Q: How does a small helical binder grip a surface where oily side chains, which favor burial, lie among charged ones, which need water or a partner? The target is a DUF3189 family protein from a Syntrophomonadaceae bacterium, and the binder has 64 residues.

Target: MKILMVGKTGVFDTLAVALGYLNQTDIACYSYFGDLATEKARRILEVGEEQGHKVFIVNHKNPRIIMEINHELATLSGLGEQESLQVIPLSIAGENLSWLLIKLASLPLLGKLFLNWAKRRTQNRLPFLLKLGQDLYRNYAVNSRERKEMIAAAKPIHK

Starting binder: MSEDEALEKLLESFEKRVEKEKNPEKAFFILRDFVGLLILSGASPEFVERFFEESFEFLERFLR

Co-folded model of the target and the binder:
């Protein structure tokens, strides 16, 4: 199963949510964390895999548009039954300020200050962002597994 | 649906989104979005290539 998380701040807040989904905590281990060039390229990045779920991230100013395009692909291309891709448009509290800081990070004189502020903001909010990712994992992976385990644990009633 | 019909309808969706975009400089990001999603969805390399060629040709005419 492939999960594509779409947020306004791809290698910032969106990455942190993806780590929570993957039950990871160390955002500094990702070399592209807070990398402005990577963020501006708007590339889809594979973050990791947990229990057969591959997690990808991408940034978009309006994350729901990526979900809309994926829905069209699923209905029009004949791929809707073949590969399981779930697009999750994220609405992250406080992300608009982070997005603004990242936009200001392109300024020639003060850009590094705003970039450092955006990175610090993601790190300071990491417990919150990781929790969001963990909750998403429960909704897409654990709940499905729990349902299967409940069915499998059901025993025939005697007589 | 045939691969040709799927490609045709997908190109219509792409073209409509490009035409709806008031900033044609962002049209290439729309192309990247479509191609990226096609690849993740497991579309064949041949289908992705056909889509890219026709969509890029449209962009060249649209941005002229």
């Amino acid at each position: 199963m492939k999960i594509l998380m779409v947020g306004k701040t791809g290698v910032f807040d969106t990455l942190a949510v993806a780590l929570g989904y993957l039950n990871q905590t160390d955002i500094a281990c990702y070399s592209y964390f807070g990398d402005l060039a990577t963020e501006k390229a708007r590339r889809i990045l594979e973050v990791g895999e947990e229990q057969g779920h591959k997690v990808f991230i991408v940034n978009h100013k309006n994350p729901r548009i990526i979900m809309e395009i994926n829905h069209e692909l699923a209905t029009l291309s004949g791929l809707g039954e073949q590969e399981s891709l779930q697009v999750i448009p994220l609405s992250i509290a406080g992300e608009n300020l982070s997005w603004l800081l990242i936009k200001l990070a392109s300024l020639p004189l003060l850009g590094k200050l705003f970039l450092n502020w955006a990175k610090r903001r993601t790190q300071n909010r990491l417990p919150f962002l990781l929790k969001l990712g963990q909750d998403l994992y429960r909704n897409y992976a654990v709940n499905s597994r729990e349902r299967k385990e409940m069915i499998a644990a059901a025993k025939p009633i005697h007589k | 649906m045939s691969e040709d019909e799927a490609l045709e309808k997908l190109l219509e969706s792409f073209e409509k989104r490009v035409e709806k975009e008031k900033n044609p400089e962002k049209a290439f990001f729309i192309l990247r979005d479509f191609v990226g999603l096609l690849i993740l969805s497991g579309a064949s390399p041949e289908f992705v290539e056909r889509f890219f060629e026709e969509s890029f040709e449209f962009l060249e005419r649209f941005l002229r």

A: It has to match both shape and charge. The binder's second helix lies against target Ile66, Ile69 and Leu73, while its first reaches target Glu68 and Glu72. All structures and binding effects here are predictions from computer-built interfaces, not measurements. Swaps are always in the binder, and each candidate is compared with the parent, the best design so far.

Q: What does L10F/L37E do? Leu10 rests on target Leu73, and Leu37 on target Ile66, Ile69, Asn70 and Leu73.

A: Predicted affinity decreases sharply, and no reliable pose emerges. Burying a carboxylate among hydrocarbon side chains is probably costly, though the larger Phe10 may contribute.

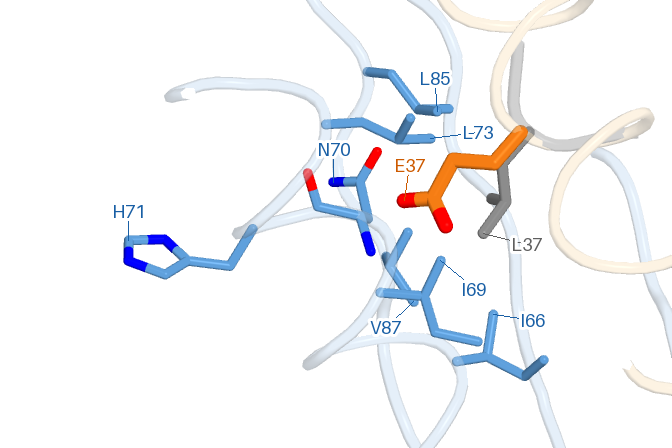
L37E laid onto the parent's pose near target Ile66, Ile69 and Leu73, with the old side chain gray, the new one orange and target residues blue. Throughout, dashed lines are the polar contacts of just the one model drawn; some don't hold up in repeat predictions, and the text doesn't count them.

Q: And R17L/L37F? Arg17 forms salt bridges with target Glu68 and Glu72 and touches Ile69, while Leu37 sits in that oily patch.

A: The pair is computed to be strongly unfavorable, with no dependable placement. Leucine cannot form those salt bridges, and phenylalanine may fit the patch poorly.

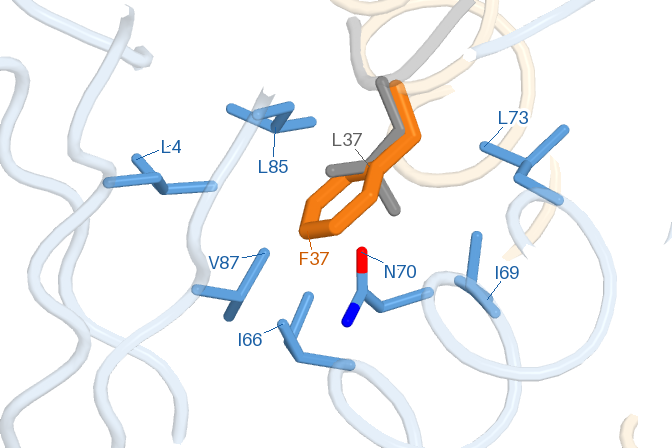
L37F beside target Ile66, Ile69, Asn70 and Leu73.

Q: In F29Y/F34M, the original rings lie against target Arg42 and Ile69, respectively. What happens?

A: Predicted affinity decreases. Tyr29 keeps the contact with Arg42, but Met34 only grazes Ile69 and Leu73, and binder Arg17 loses its bridge to Glu68. A flexible chain may cover Ile69 less well than a ring.

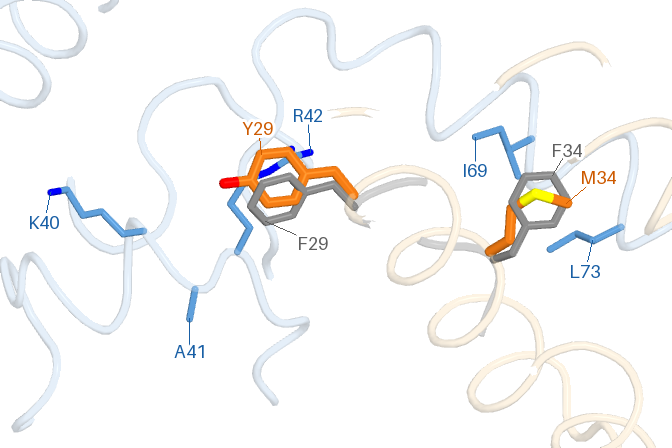
F29Y/F34M with target Arg42, Ile69 and Leu73.

Q: Leu10 and Leu38 both touch target Leu73. How does L10W/L38W fare?

A: It is computed to be highly unfavorable, and its pose is uncertain. Two bulky indoles around one leucine could hold the helices off the target.

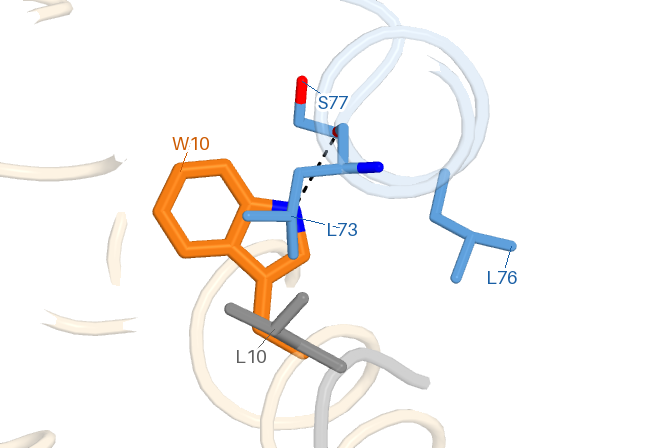
L10W near target Leu73, Leu76 and Ser77.

Q: What about R32Q/L37A? Arg32 hydrogen-bonds to the backbone of target Ala41, and Leu37 occupies the patch around target Ile69.

A: Predicted affinity decreases. Gln32 preserves the hydrogen bond and binder Ala6 picks up target Leu76, but Ala37 hardly reaches Ile69 and Leu73. Lost packing is the likelier cause.

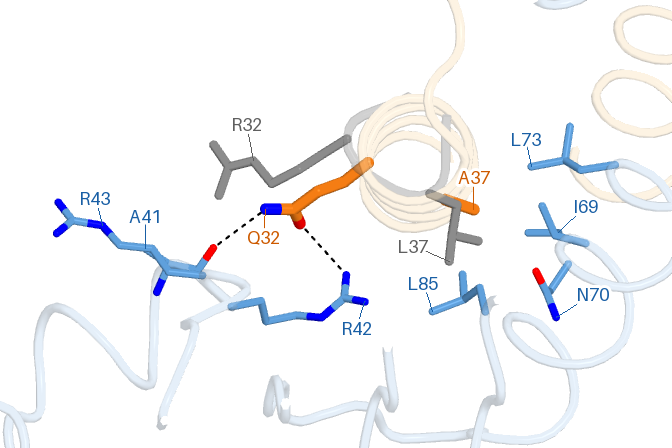
R32Q/L37A with target Ala41, Ile69 and Leu73.

Q: L37V/G42A changes that leucine along with binder Gly42, a loop residue brushing target Leu79. What is the result?

A: This is computed to be unfavorable. Val37 holds only Ile69 and Asn70, and Ala42 has no lasting contact. Binder Leu10 and Arg17 also lose their packing on Leu73 and Ile69. Valine may be too short to span the patch.

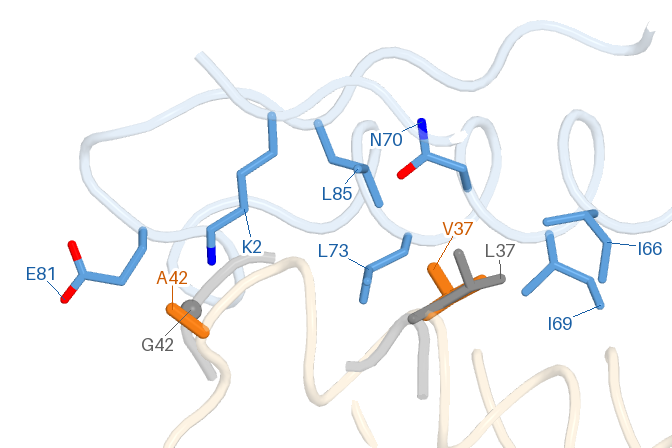
L37V/G42A with target Ile69, Asn70 and Leu73.

Q: And K9R/L37A? Lys9 leans on target Leu76, and Leu37 on the same patch as before.

A: Predicted affinity decreases greatly, with no trustworthy pose. Alanine presumably leaves a gap again, but the contacts do not explain why this candidate suffers more than R32Q/L37A.

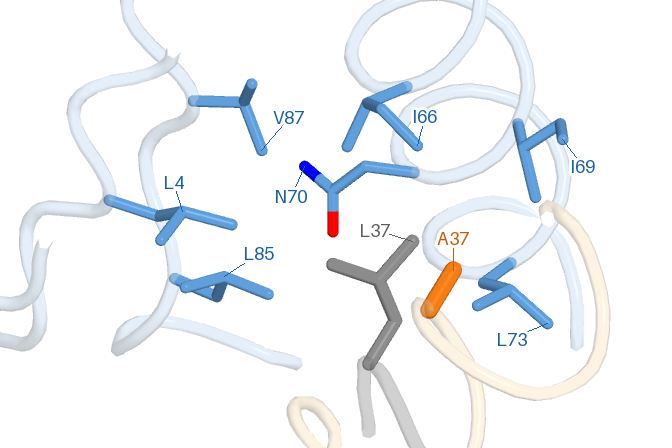
L37A near target Ile66, Ile69 and Leu73.

Q: What does R17K/S41V do? Arg17 pairs with target Glu68 and Glu72, while Ser41 only skims target Asn70, Leu79 and Leu85.

A: Predicted affinity increases greatly, making this the parent. Lys17 keeps both salt bridges and packs against Glu68 and Ile69. Val41 contacts Gln82 and Leu85 and forms a main-chain hydrogen bond with Glu81. Binder Ile30 gains target Ile65, and binder Lys26 is no longer close to the like-charged target Lys61. Adding nonpolar contact while retaining the charge pairs plausibly helps, though neither swap is isolated.

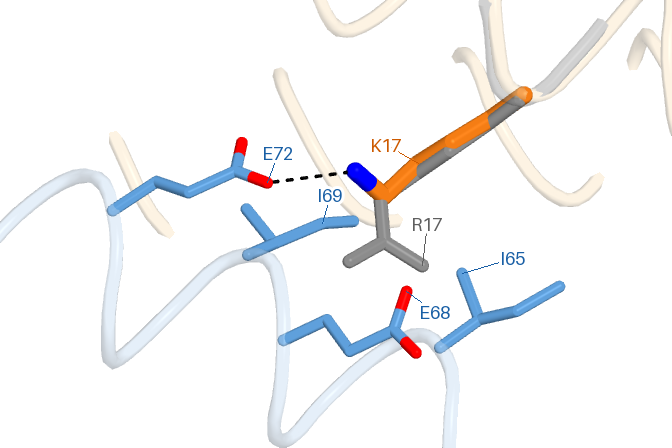
R17K with target Ile65, Glu68, Ile69 and Glu72.

Q: Consider K17H/K20Y/L37N/L38H. Lys17 bridges the two target glutamates, Lys20 sits near the like-charged target Arg64, and the leucines cover target Ile66, Ile69, Asn70 and Leu73.

A: The set is computed to be very unfavorable and yields no convincing pose. Histidine is mostly neutral, and two oily positions turn polar, which probably outweighs any relief from repulsion at Arg64.

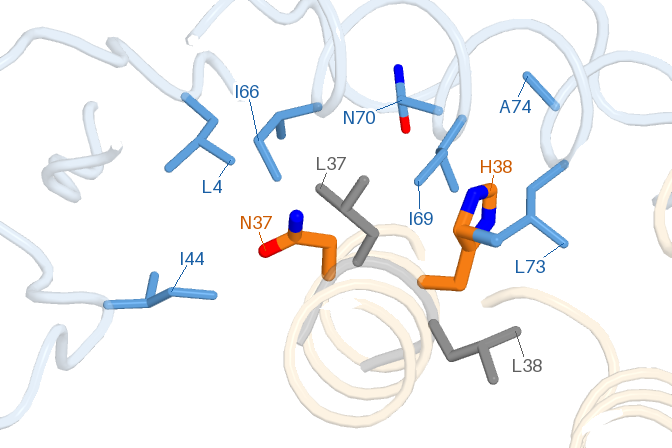
L37N/L38H near target Ile66, Ile69 and Leu73.

Q: How about K17Y/I30D, which replaces that bridging lysine and the isoleucine resting on target Ile65?

A: Predicted affinity decreases steeply. Tyr17 lies on Ile65 and Ile69 without the salt bridges, and Asp30 finds no steady partner. Binder Asp33 gains a bridge to target Arg42, apparently too little to compensate.

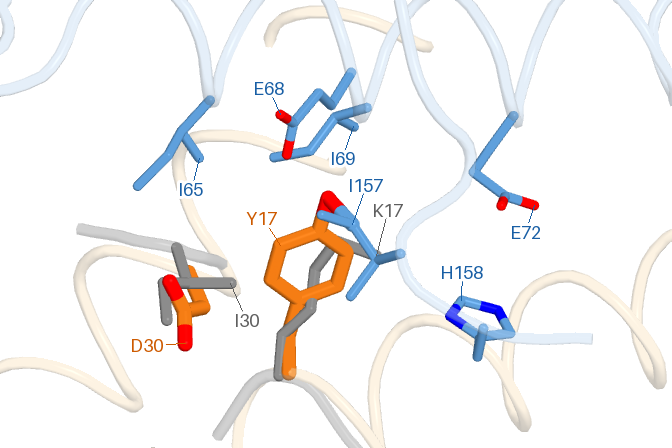
K17Y/I30D with target Ile65, Glu68, Ile69 and Glu72.

Q: In the parent, Arg32 bonds to the backbone of target Ala41 and touches target Arg43, while Asp33 hydrogen-bonds to target His60. What does R32Q/D33F give?

A: It is computed to be unfavorable. Gln32 bonds to the backbones of Ala41 and Arg42, and Phe33 packs against His60, Ile65 and Ile66. However, the hydrogen bond to His60 is gone, and binder Leu37 loses Ile66. The ring may displace more useful interactions than it adds.

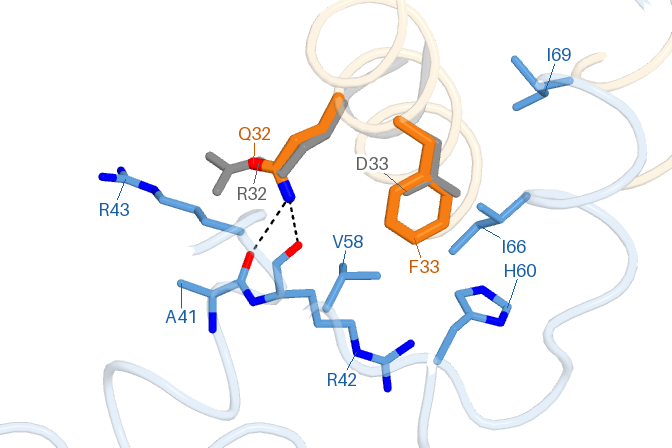
R32Q/D33F with target Ala41, Arg42, His60 and Ile66.

Q: And L37F/A43S? Leu37 now touches target Ile66, Ile69 and Asn70, and binder Ala43 just brushes target Leu79.

A: There is a large decrease in predicted affinity. Yet Phe37 extends to Leu4, Leu73, Leu85 and Val87, and Ser43 bonds to the backbone of Leu79. Binder Lys17 shifts from Ile69 to Ile65 and binder Val41 loses Leu85, so the ring may be pushing the interface out of place.

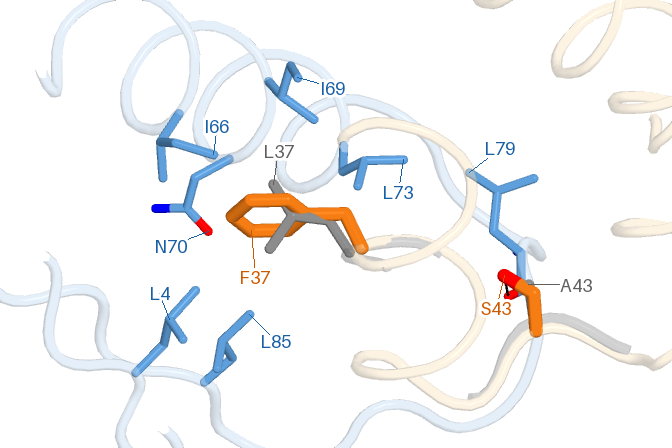
L37F/A43S with target Leu4, Ile69, Leu79 and Leu85.

Q: Ser13 hydrogen-bonds to target Glu72, and Phe47, in the third helix, rests on target Leu79. What about S13H/F47Y?

A: These swaps are computed to be strongly unfavorable. His13 touches Glu72 without the hydrogen bond, while Tyr47 stays on Leu79. Binder Lys17 and Ile30 lose packing on Glu68 and Ile65. Such modest changes do not clearly explain so large an effect.

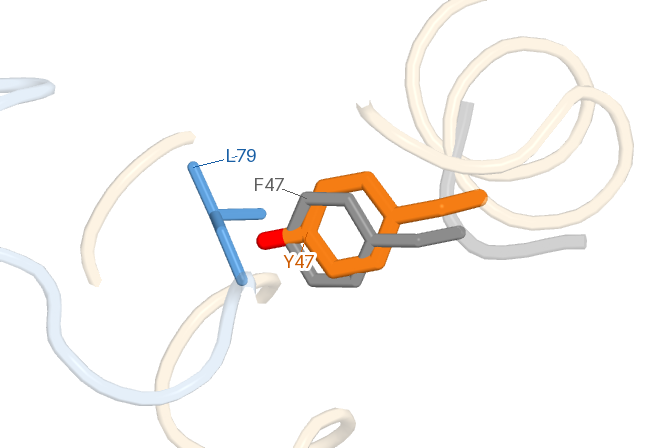
F47Y beside target Leu79.

Q: K17M/R32V/D33F/L40Q alters the residues bonded to the target's glutamates, Ala41 and His60. It also replaces Leu40, which packs on target Leu4, Ile44, Phe56 and Leu85 and bonds through its backbone to Lys2. How does it do?

A: Predicted affinity decreases drastically, and the model cannot place the binder reliably. Three side chains lose their polar groups while an amide enters an oily cluster, and any of these could hurt.

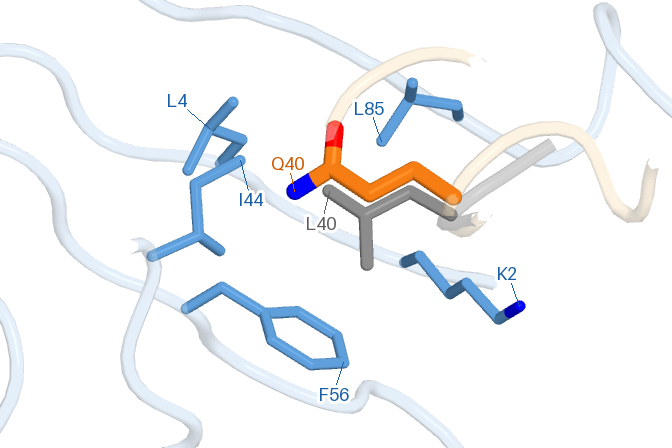
L40Q laid onto the parent's pose near target Leu4, Ile44, Phe56 and Leu85.

Q: What does F34Y/A43I do? Phe34 lies on target Ile69, and Ala43 hardly meets target Leu79.

A: The pair is computed to be favorable and becomes the parent. Tyr34 keeps Ile69 and hydrogen-bonds to Glu72, while binder Ser13 loses its bond to that glutamate and binder Lys17 leaves Ile69. Ile43 packs against Leu79 and Gln82. Tyrosine seems suited to a boundary between oily and charged surface, and isoleucine reaches farther than alanine, so either may help.

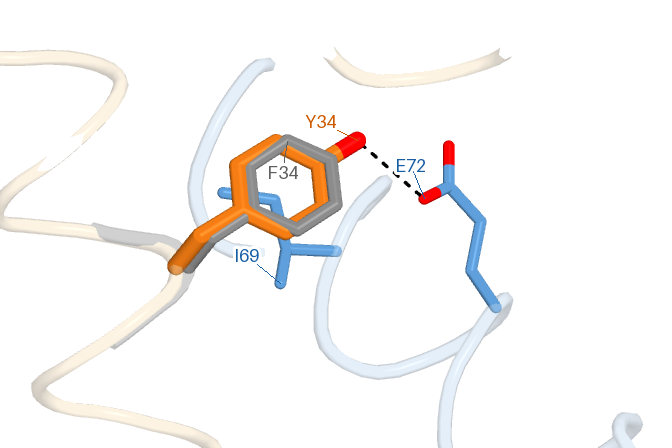
F34Y with target Ile69 and Glu72.

Q: And E12K/K26E/R32Q/L38A? Glu12 and Lys26 have no steady target contacts, Arg32 now only grazes target Ala41, Arg42 and Arg43, and Leu38 touches target Leu73.

A: Predicted affinity increases, and all four swaps carry forward. Glu26 forms a salt bridge with Arg42, Gln32 bonds to the backbones of Ala41 and Arg42, and Lys12 remains unengaged. Ala38 still touches Leu73, now joined by binder Ile43, and binder Lys9 trades Leu76 for a hydrogen bond to Thr75. Less positive charge facing the target's arginines is a plausible benefit. R32Q also appears in two unfavorable candidates, so it cannot be credited alone.

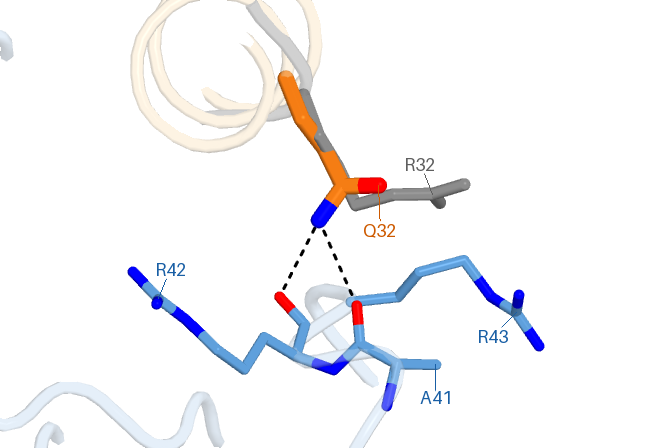
R32Q with target Ala41, Arg42 and Arg43.

Q: What about M1A/E26R/Q32M/L37I? Met1 touches target Leu76, Glu26 and Gln32 make the bonds just described, and Leu37 contacts target Ile44, Ile66 and Ile69.

A: This combination is computed to be unfavorable. Ala1, Arg26 and Met32 all lack steady contacts, while Ile37 packs against Ile66, Ile69 and Leu73. Losing the polar links around target Arg42 may matter more than the leucine swap.

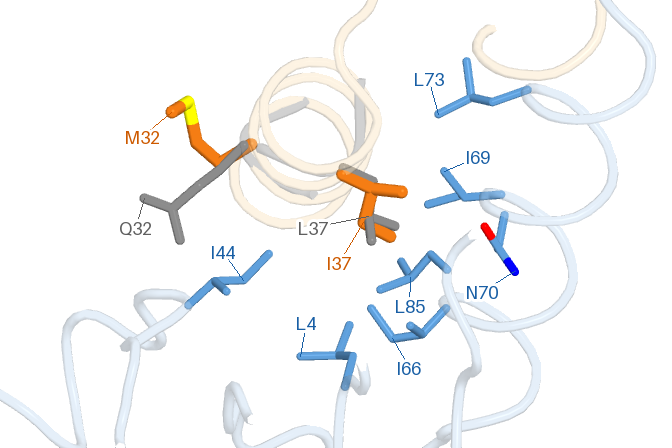
Q32M/L37I with target Ile44, Ile66, Ile69 and Leu73.

Q: How does E26S/L37F fare, replacing the partner of target Arg42 and the leucine among those three target isoleucines?

A: Predicted affinity decreases sharply. Ser26 makes no lasting contact. Phe37 adds Leu4, Asn70 and Leu73, but binder Met1, Lys9 and Ile43 lose Leu76, Thr75 and Leu79, respectively. The missing salt bridge and an oversized ring are both plausible causes.

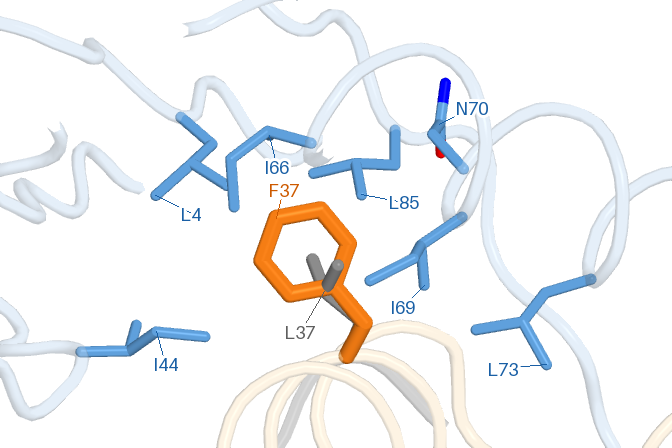
L37F with target Leu4, Ile44, Ile66, Ile69 and Leu73.

Q: Which design comes out best overall?

A: The one carrying E12K/R17K/K26E/R32Q/F34Y/L38A/S41V/A43I. Its interface is modelled with confidence, and its predicted affinity is far above that of the start.

Final binder: MSEDEALEKLLKSFEKKVEKEKNPEEAFFILQDYVGLAILVGISPEFVERFFEESFEFLERFLR

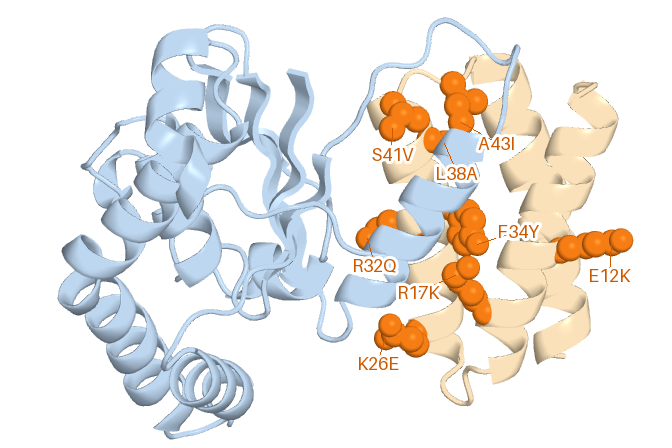
The whole final complex, with the target pale blue, the binder pale orange and side chains that differ from the start as orange spheres.

Q: What does this target want from a binder?

A: The predictions favor a closely fitted aliphatic center. Binder Leu37 sits among target Ile44, Ile66 and Ile69, and binder Leu40 against target Ile44, Phe56 and Leu85. Every candidate replacing Leu37 does worse, although each carries other swaps too. Binder Val41 covers target Leu85, while binder Leu10, Ala38, Ile43 and Phe47 share the surface formed by target Leu73, Leu76 and Leu79.

Around that center, they favor matched polar partners: binder Lys17 for target Glu68 and Glu72, and binder Tyr34 with its ring on Ile69 and its hydroxyl at Glu72. Binder Glu26 and Gln32 engage target Arg42 and the neighboring backbone, and binder Asp33 bonds to target His60.

They disfavor polar, shortened or aromatic side chains at binder position 37, tryptophans crowding target Leu73, and loss of the positive charge at binder position 17. Extra contacts from a large ring do not improve predicted affinity in the candidates where neighboring residues lose theirs.